Antibody variants against the Oar protein

The surface that this antibody Fv covers on the Oar protein from Rhodanobacteraceae is made of short strands and the loops beside them. It is rich in lysine and arginine, with exposed phenylalanines and glycines in between. All structures and outcomes here are computed, and none has been measured in the laboratory.

Target sequence: MAGSTAAHAQATAGSIFGKAPVGATVSAHNTTGAQRHVSVDAKGRYTIGALPVGIYTVELELDGHVVSQKNGVQIIVGRGFKLDFDCANDQCKGPSNG

Starting design: VH: QVQLVQSGAEVKKPGASVKVSCKASGYTFTDYLIQWVRQAPGQGLEWMGEIDPDTGKPEYTENFKDRVTMTRDTSTSTVYMELSSLRSEDTAVYYCARSAWFTDDYGEGGVWGQGTLVTVSS VL: DIQMTQSPSSLSASVGDRVTITCGASENLEKYVNWYQQKPGKAPKLLIYGANKLKDGVPSRFSGSGSGTDFTLTISSLQPEDFATYYCQNDFVKPYTFGQGTKVEIK

Co-folded model of the target and the binder:
Amino acid sequence: MAGSTAAHAQATAGSIFGKAPVGATVSAHNTTGAQRHVSVDAKGRYTIGALPVGIYTVELELDGHVVSQKNGVQIIVGRGFKLDFDCANDQCKGPSNG
Amino acid sequence: QVQLVQSGAEVKKPGASVKVSCKASGYTFTDYLIQWVRQAPGQGLEWMGEIDPDTGKPEYTENFKDRVTMTRDTSTSTVYMELSSLRSEDTAVYYCARSAWFTDDYGEGGVWGQGTLVTVSS
Amino acid sequence: DIQMTQSPSSLSASVGDRVTITCGASENLEKYVNWYQQKPGKAPKLLIYGANKLKDGVPSRFSGSGSGTDFTLTISSLQPEDFATYYCQNDFVKPYTFGQGTKVEIK
């Protein structure tokens, strides 16, 4: 049973959430080495919470390989960053800069 | 085919409550968020909040959070929106809609119910 | 709350005209903007999601563009069935606010 010790971290933290293919893992890491990852749930949804403020690279991993990524994701206290990864026809169309 | 069918028009007095239903069909009910949007006569669209039908967890805007309750019944694939302490300013058409960001593969995204007129008059 | 400001509030156009509607957001929305068409007495109908993605079944004369704070809906050759009110919507940060609408009328 999880405790409530994360209350102060949540006050100084943000999140990333969205849709992604079932069976994938979404990970976020910043330049100082902080990293979190989460498995996409059975409904194709994910949330990475408790992210310290900073700039992150978010990666979609499928079958052990990074298949899409978004750089420069700015995490702000108390705000969720919506980020969807869409895979169709053997291609993953994440949030890309073209 | 994907459909959202809402309950019929309501006439209410100030201070009363109204409960509007939205029955979903043609897709897996628990896979998509359902949002509620209202439109006063001659006015634009106002987002009220949404509910995750899988968990039953709602989120409301600050303007409505003290007066609105959103629920769902998975056995009938129906969401409900109840607005209490009605005022004349609450006269509007109330729409349910499936979230557009779930448009990734299998059906029509952004499906809206036909709307439910709620008239609040003394 | 994010403010969505549409321009123009209304316009008059003829069948065959190119129509452009803009939507300015008070904050960076990335590409999370939806566009809707609404005819009198009807529910809104989704045309564009993700700023530039055409919903299945929507005619190709509709297109969307933009990112950040400036977004555009374009109708390349207006048809009789396109006379309606158009709304943009912030789909990035809750509450998912709408623009005030742009009414497109027959000239």

HC and LC mark the antibody's heavy and light chains, and residues with neither prefix belong to the target. Numbering runs sequentially along each chain. At the outset, HC Trp101 and HC Phe102 of CDR-H3 lie against Lys19, LC Tyr32 and LC Phe92 lie against Lys82, and acidic side chains pair with Lys43, Arg45, Lys70, Arg79 and Lys82. Each variant is made from the best design so far and compared with it.

1. What follows from HC Asp52 to Ser, LC Tyr32 to Arg and LC Tyr96 to Pro? The aspartate, in CDR-H2, forms a salt bridge with Arg45. LC Tyr32, in CDR-L1, rests against Lys82, which LC Tyr96 in CDR-L3 only grazes. The variant ranks lower, and the starting design stays. No reliable pose emerges, so any explanation is tentative: arginine may be repelled by Lys82, and proline may distort CDR-L3.

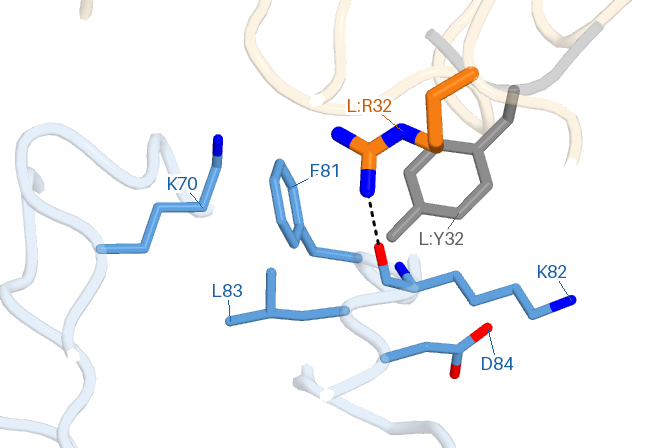
LC Tyr32 to Arg near Phe81, Lys82 and Asp84, with the old side chain gray, the new one orange and target residues blue. In every panel, a dashed line is a polar contact in that particular model; the description keeps to bonds found in a majority of the models.

2. How does the design fare with HC Asp52 to Leu, HC Glu108 to Asp and LC Val93 to Ile? HC Asp52 pairs with Arg45, HC Glu108 in CDR-H3 has no stable contact, and LC Val93 in CDR-L3 brushes Arg79. Computed binding goes up sharply, and all three mutations are carried forward. HC Leu52 packs against Arg45, LC Ile93 reaches both Arg79 and Phe81, and HC Asp108 makes no lasting contact. HC Trp101 leaves Lys19 and hydrogen-bonds to the Gly18 backbone, while LC Glu30 loses its salt bridge with Lys70. Arginine has a hydrocarbon stem and a flat head, so added nonpolar packing plausibly helps, though no mutation is tested alone.

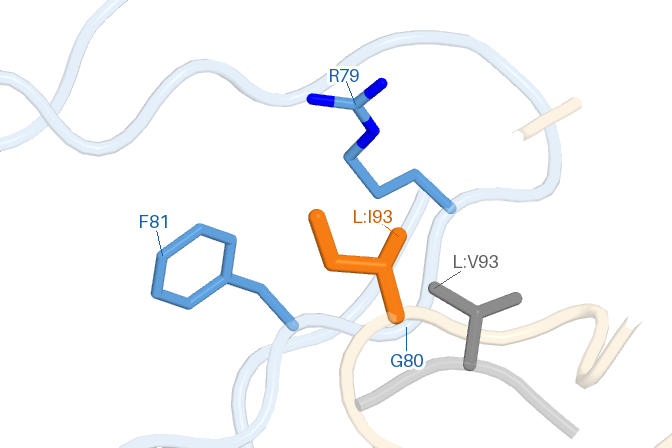
LC Val93 to Ile beside Arg79, Gly80 and Phe81.

3. What is the effect of HC Ala100 to Ser, HC Asp105 to Asn and LC Phe92 to Leu? Neither CDR-H3 residue touches the target steadily. LC Phe92, in CDR-L3, lies on Phe81 and Lys82 and shares a backbone hydrogen bond with Lys82. Predicted binding is reduced, and the variant is set aside. Leucine keeps the Lys82 contacts but loses Phe81, which may be the cost. Elsewhere, HC Thr103 gains a hydrogen bond to Asp84 and HC Asp104 a salt bridge with Lys19, evidently without making up the difference.

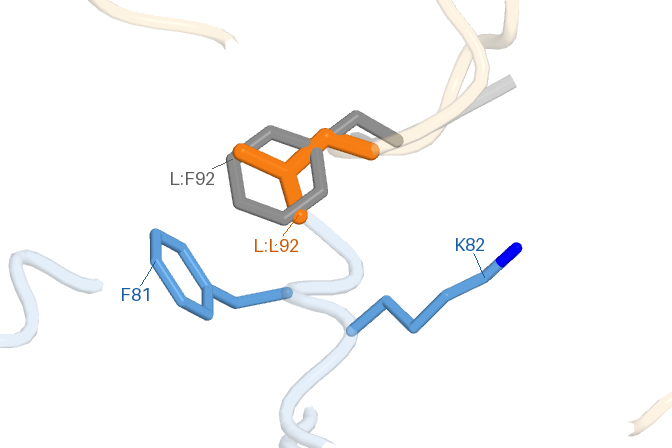
LC Phe92 to Leu beside Phe81 and Lys82.

4. Where do HC Phe102 to Tyr, LC Phe92 to Gly and LC Pro95 to Gln leave the design? HC Phe102 sits against Lys19, Gly44 and Arg45, LC Phe92 covers Phe81 and Lys82, and LC Pro95 in CDR-L3 skims Gly78. This variant ranks far lower. The tyrosine packs against Lys19 and hydrogen-bonds to it, but gives up Gly44 and Arg45. Glycine retains only the backbone bond to Lys82, and glutamine finds no steady partner. Lost packing in both chains is a likely cause, and removing proline may also loosen CDR-L3.

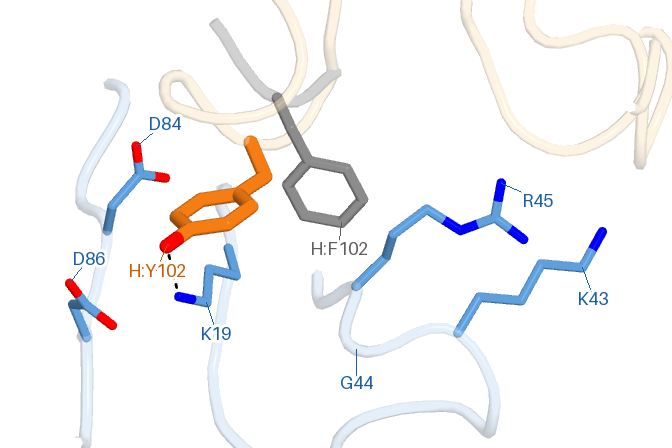
HC Phe102 to Tyr among Lys19, Lys43, Gly44 and Arg45.

5. What comes of HC Lys57 to Glu, HC Phe102 to Leu and LC Tyr32 to Ser? HC Lys57 in CDR-H2 has no regular partner, and HC Phe102 contacts Lys19, Gly44 and Arg45. LC Tyr32 lies along Lys82 and now also hydrogen-bonds to Asp84. Computed binding goes down steeply, and the complex cannot be placed with confidence. Removing two aromatic rings probably takes away flat packing surface that an extra negative charge cannot replace.

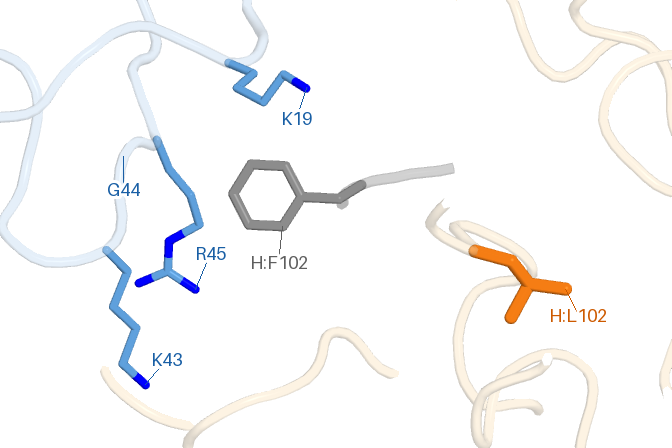
HC Phe102 to Leu, overlaid on the earlier design's pose, near Lys19, Gly44 and Arg45.

6. What happens with LC Tyr32 to Arg and LC Tyr96 to Ile? The first tyrosine engages Lys82 and Asp84, while the second lightly touches Phe17 and Lys82. Predicted binding is greatly reduced, with no dependable pose. Arginine could in principle pair with Asp84, but it also brings a positive charge next to Lys82. As in variant 1, both tyrosines go together, so their roles cannot be separated.

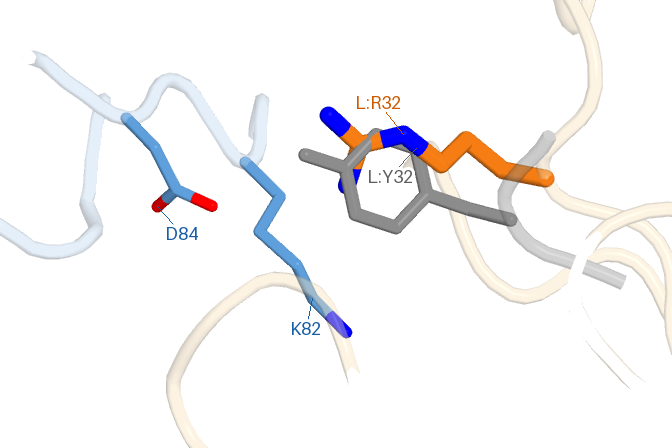
LC Tyr32 to Arg beside Lys82 and Asp84.

7. What do HC Ala100 to Ser and HC Asp104 to Glu do? Both residues are in CDR-H3, and neither holds a steady contact in the best design so far. The variant ranks higher, and both mutations are kept. HC Glu104 forms a salt bridge with Lys19, while the serine gains no contact. Glutamate's extra methylene probably makes the lysine easier to reach. The bridge is no guarantee, however, since aspartate also makes it in variant 3.

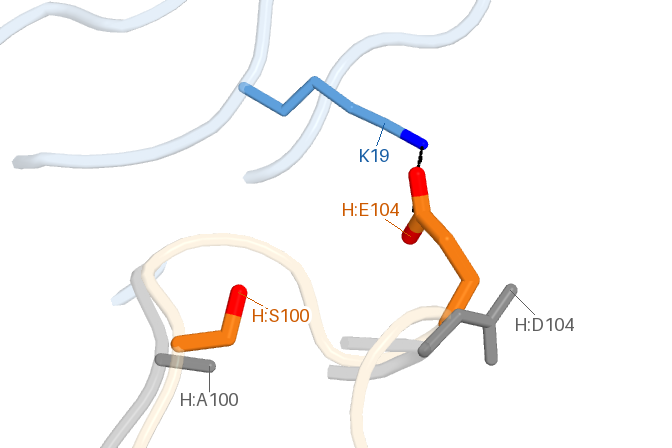
HC Asp104 to Glu and HC Ala100 to Ser, shown with Lys19.

8. How does the interface respond to HC Asp54 to Glu and HC Trp101 to Glu? HC Asp54, in CDR-H2, forms salt bridges with Lys43 and Arg45. The tryptophan spreads over Phe17, Gly18 and Arg45 and hydrogen-bonds to the Gly18 backbone. Computed binding goes down by a wide margin. HC Glu54 preserves the bridges, but HC Glu101 touches only Phe17 and the pose shifts. HC Phe102 slips off Lys19 and Gly44, and HC Glu104 loses Lys19. This suggests that a ring at HC position 101 helps seat the whole loop.

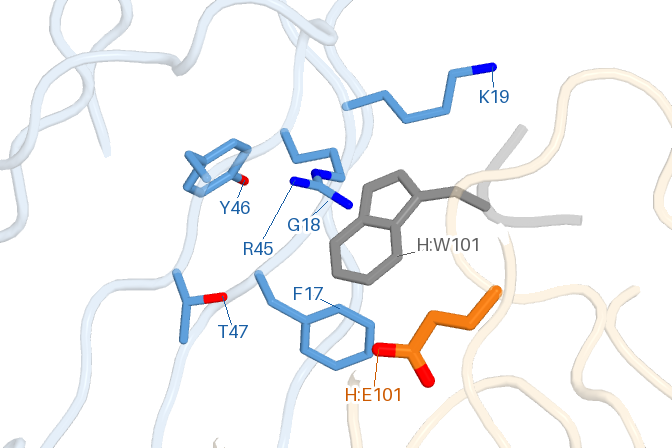
HC Trp101 to Glu among Phe17, Gly18, Lys19 and Arg45.

9. What results from LC Glu30 to Gln and LC Tyr96 to Glu? LC Glu30, in CDR-L1, only just reaches Lys70, and LC Tyr96 is at the fringe of Phe17 and Lys82. The variant ranks much lower and yields no trustworthy pose. Such faint contacts do not explain so large a fall. The tyrosine may support the neighboring loops, or the charge on LC Glu30 may matter at a distance.

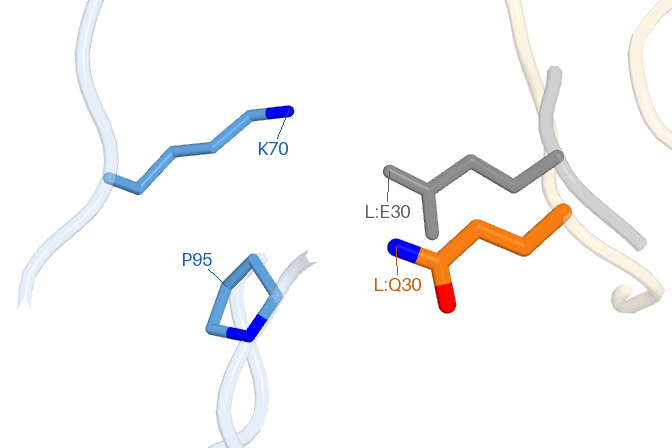
LC Glu30 to Gln, overlaid on the earlier design's pose, near Lys70 and Pro95.

10. How do HC Leu52 to Arg, HC Glu104 to Asn and LC Tyr32 to Trp play out? The leucine rests on Arg45, the glutamate pairs with Lys19, and the tyrosine meets Lys82 and Asp84. Predicted binding is strongly reduced, and the antibody's placement becomes uncertain. Each mutation has a possible cost: arginine faces another arginine, asparagine cannot form a salt bridge, and tryptophan is bulkier and lacks the hydroxyl suited to Asp84.

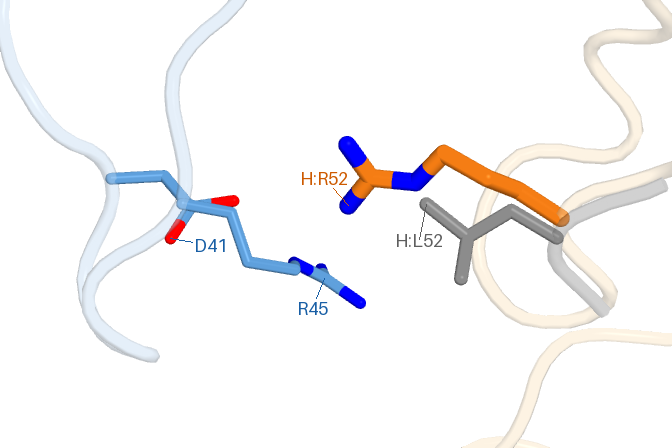
HC Leu52 to Arg, overlaid on the earlier design's pose, near Asp41 and Arg45.

11. What is the result of HC Phe102 to Trp and LC Tyr96 to Gln? The phenylalanine fits against Lys19, Gly44 and Arg45, and the tyrosine grazes Phe17 and Lys82. Computed binding goes down markedly, leaving no credible pose to inspect. Alongside the tyrosine and leucine variants, this hints that HC position 102 prefers the particular size and shape of phenylalanine, although the LC mutation could also account for the fall.

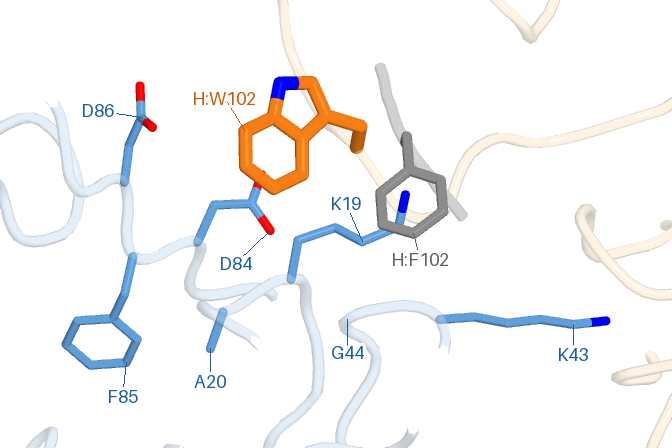
HC Phe102 to Trp near Lys19, Lys43, Gly44 and Asp84.

12. How does the design do with HC Phe102 to Ala, LC Tyr32 to Arg and LC Tyr96 to Glu? These residues contact, respectively, Lys19, Gly44 and Arg45; Lys82 and Asp84; and, faintly, Phe17 and Lys82. The variant ranks far below the best design so far, and its pose is unresolved. Losing three rings at once probably strips support from both sides of the interface.

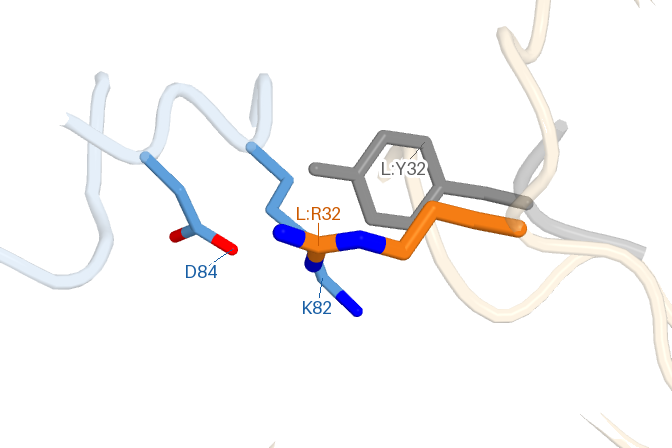
LC Tyr32 to Arg, overlaid on the earlier design's pose, beside Lys82 and Asp84.

13. What follows from HC Trp101 to Tyr, LC Phe92 to Gln and LC Ile93 to Val? The tryptophan covers Phe17, Gly18 and Arg45, the phenylalanine covers Phe81 and Lys82, and the isoleucine covers Arg79 and Phe81. Predicted binding is essentially unchanged, and the mutations are not adopted. Tyrosine gives up Phe17 and Gly18 but packs against and hydrogen-bonds to Arg45, which HC Leu52 leaves. Glutamine keeps the phenylalanine's contacts and adds a hydrogen bond to the Lys82 backbone. Valine holds both Arg79 and Phe81, and LC Glu30 regains its bridge to Lys70. Gains and losses may simply cancel.

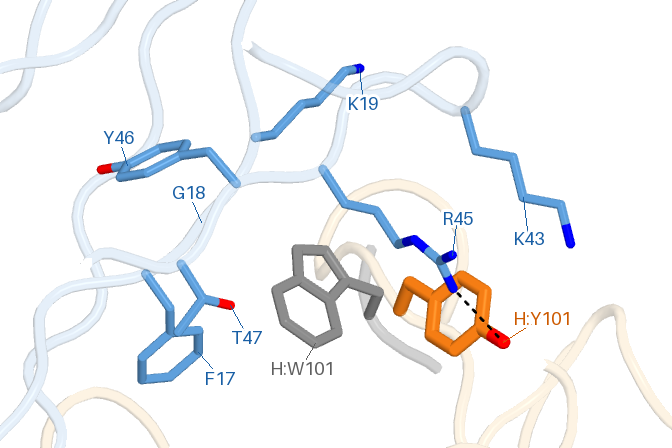
HC Trp101 to Tyr among Phe17, Gly18, Lys19 and Arg45.

14. What comes of HC Ser99 to His, HC Thr103 to Ala and LC Phe92 to Met? In CDR-H3, the serine has no stable contact and the threonine brushes Lys82, while LC Phe92 lies on Phe81 and Lys82. Computed binding goes up, and all three mutations are carried forward. Methionine keeps Phe81 and the backbone bond to Lys82, though it no longer packs against that lysine. Neither new HC residue touches the target steadily. The contacts do not explain the gain, which might come from methionine's flexible fit or a change in the shape of CDR-H3.

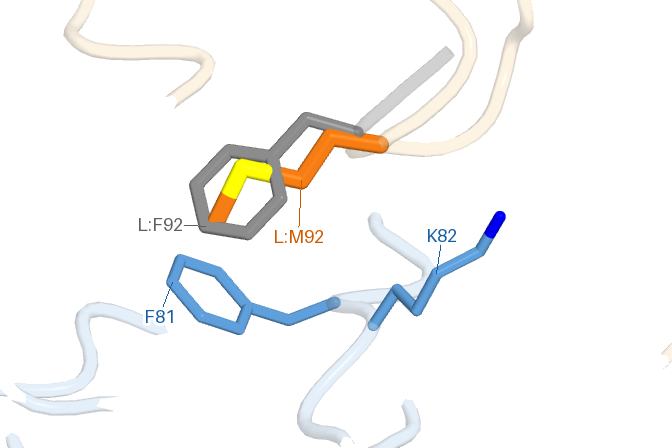
LC Phe92 to Met beside Phe81 and Lys82.

15. What is the effect of LC Ile93 to Tyr and LC Tyr96 to Glu? The isoleucine sits on Arg79 and Phe81, and the tyrosine lightly touches Phe17 and Lys82. The variant ranks lower and is not kept. LC Tyr93 retains the isoleucine's partners, while LC Glu96 has none. HC Thr30 gains a backbone hydrogen bond to Lys43, but LC Tyr32 loses Asp84, LC Lys94 stops packing on Gly80 and HC Glu62 leaves Val77. A pose survives without LC Tyr96, yet these losses fit a supporting role for it, or crowding by the larger LC Tyr93.

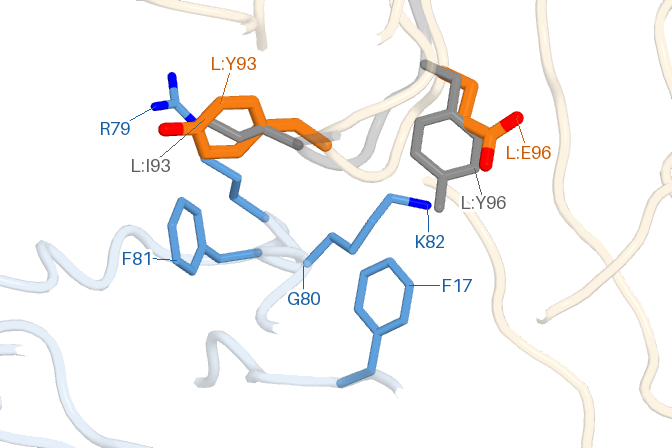
LC Ile93 to Tyr and LC Tyr96 to Glu near Phe17, Arg79, Phe81 and Lys82.

The best design overall is variant 14, which ranks far higher than the start and has a confidently predicted interface. It carries HC Leu52, HC His99, HC Ser100, HC Ala103, HC Glu104, HC Asp108, LC Met92 and LC Ile93.

Final design: VH: QVQLVQSGAEVKKPGASVKVSCKASGYTFTDYLIQWVRQAPGQGLEWMGEILPDTGKPEYTENFKDRVTMTRDTSTSTVYMELSSLRSEDTAVYYCARHSWFAEDYGDGGVWGQGTLVTVSS VL: DIQMTQSPSSLSASVGDRVTITCGASENLEKYVNWYQQKPGKAPKLLIYGANKLKDGVPSRFSGSGSGTDFTLTISSLQPEDFATYYCQNDMIKPYTFGQGTKVEIK

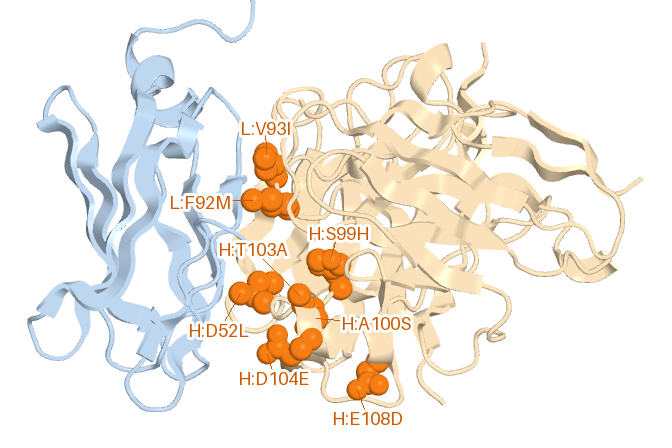
The whole final complex, with the target pale blue, the binder pale orange and side chains that differ from the start as orange spheres.

On this target, the predictions favor aromatic and nonpolar packing flanked by acidic side chains. HC position 101 suits a ring, with tryptophan covering Phe17, Gly18 and Arg45 and tyrosine tolerated in one combination. Phenylalanine is preferred at HC position 102, against Lys19 and Arg45, and leucine serves at HC position 52, also against Arg45. Around them, HC Asp54 pairs with Lys43 and Arg45, HC Glu104 with Lys19, and LC Glu27 with Arg79, while framework residue HC Glu62 rests on Val77 and Gly78.

CDR-L3 holds the Gly80 to Lys82 strand through backbone hydrogen bonds involving LC Asp91, LC Met92 and LC Lys94. LC position 92 does best with a side chain that reaches Phe81, as methionine, phenylalanine and glutamine do, and a branched nonpolar residue suits LC position 93. Tyrosine is favored at LC position 32, for Lys82 and Asp84, and at LC position 96 despite its slight contact.

The predictions argue against replacing HC Phe102, LC Tyr32 or LC Tyr96, trading the ring at HC position 101 for an acid, or placing arginine opposite Arg45 or Lys82. Because every variant combines mutations, these preferences are inferred from the pattern as a whole.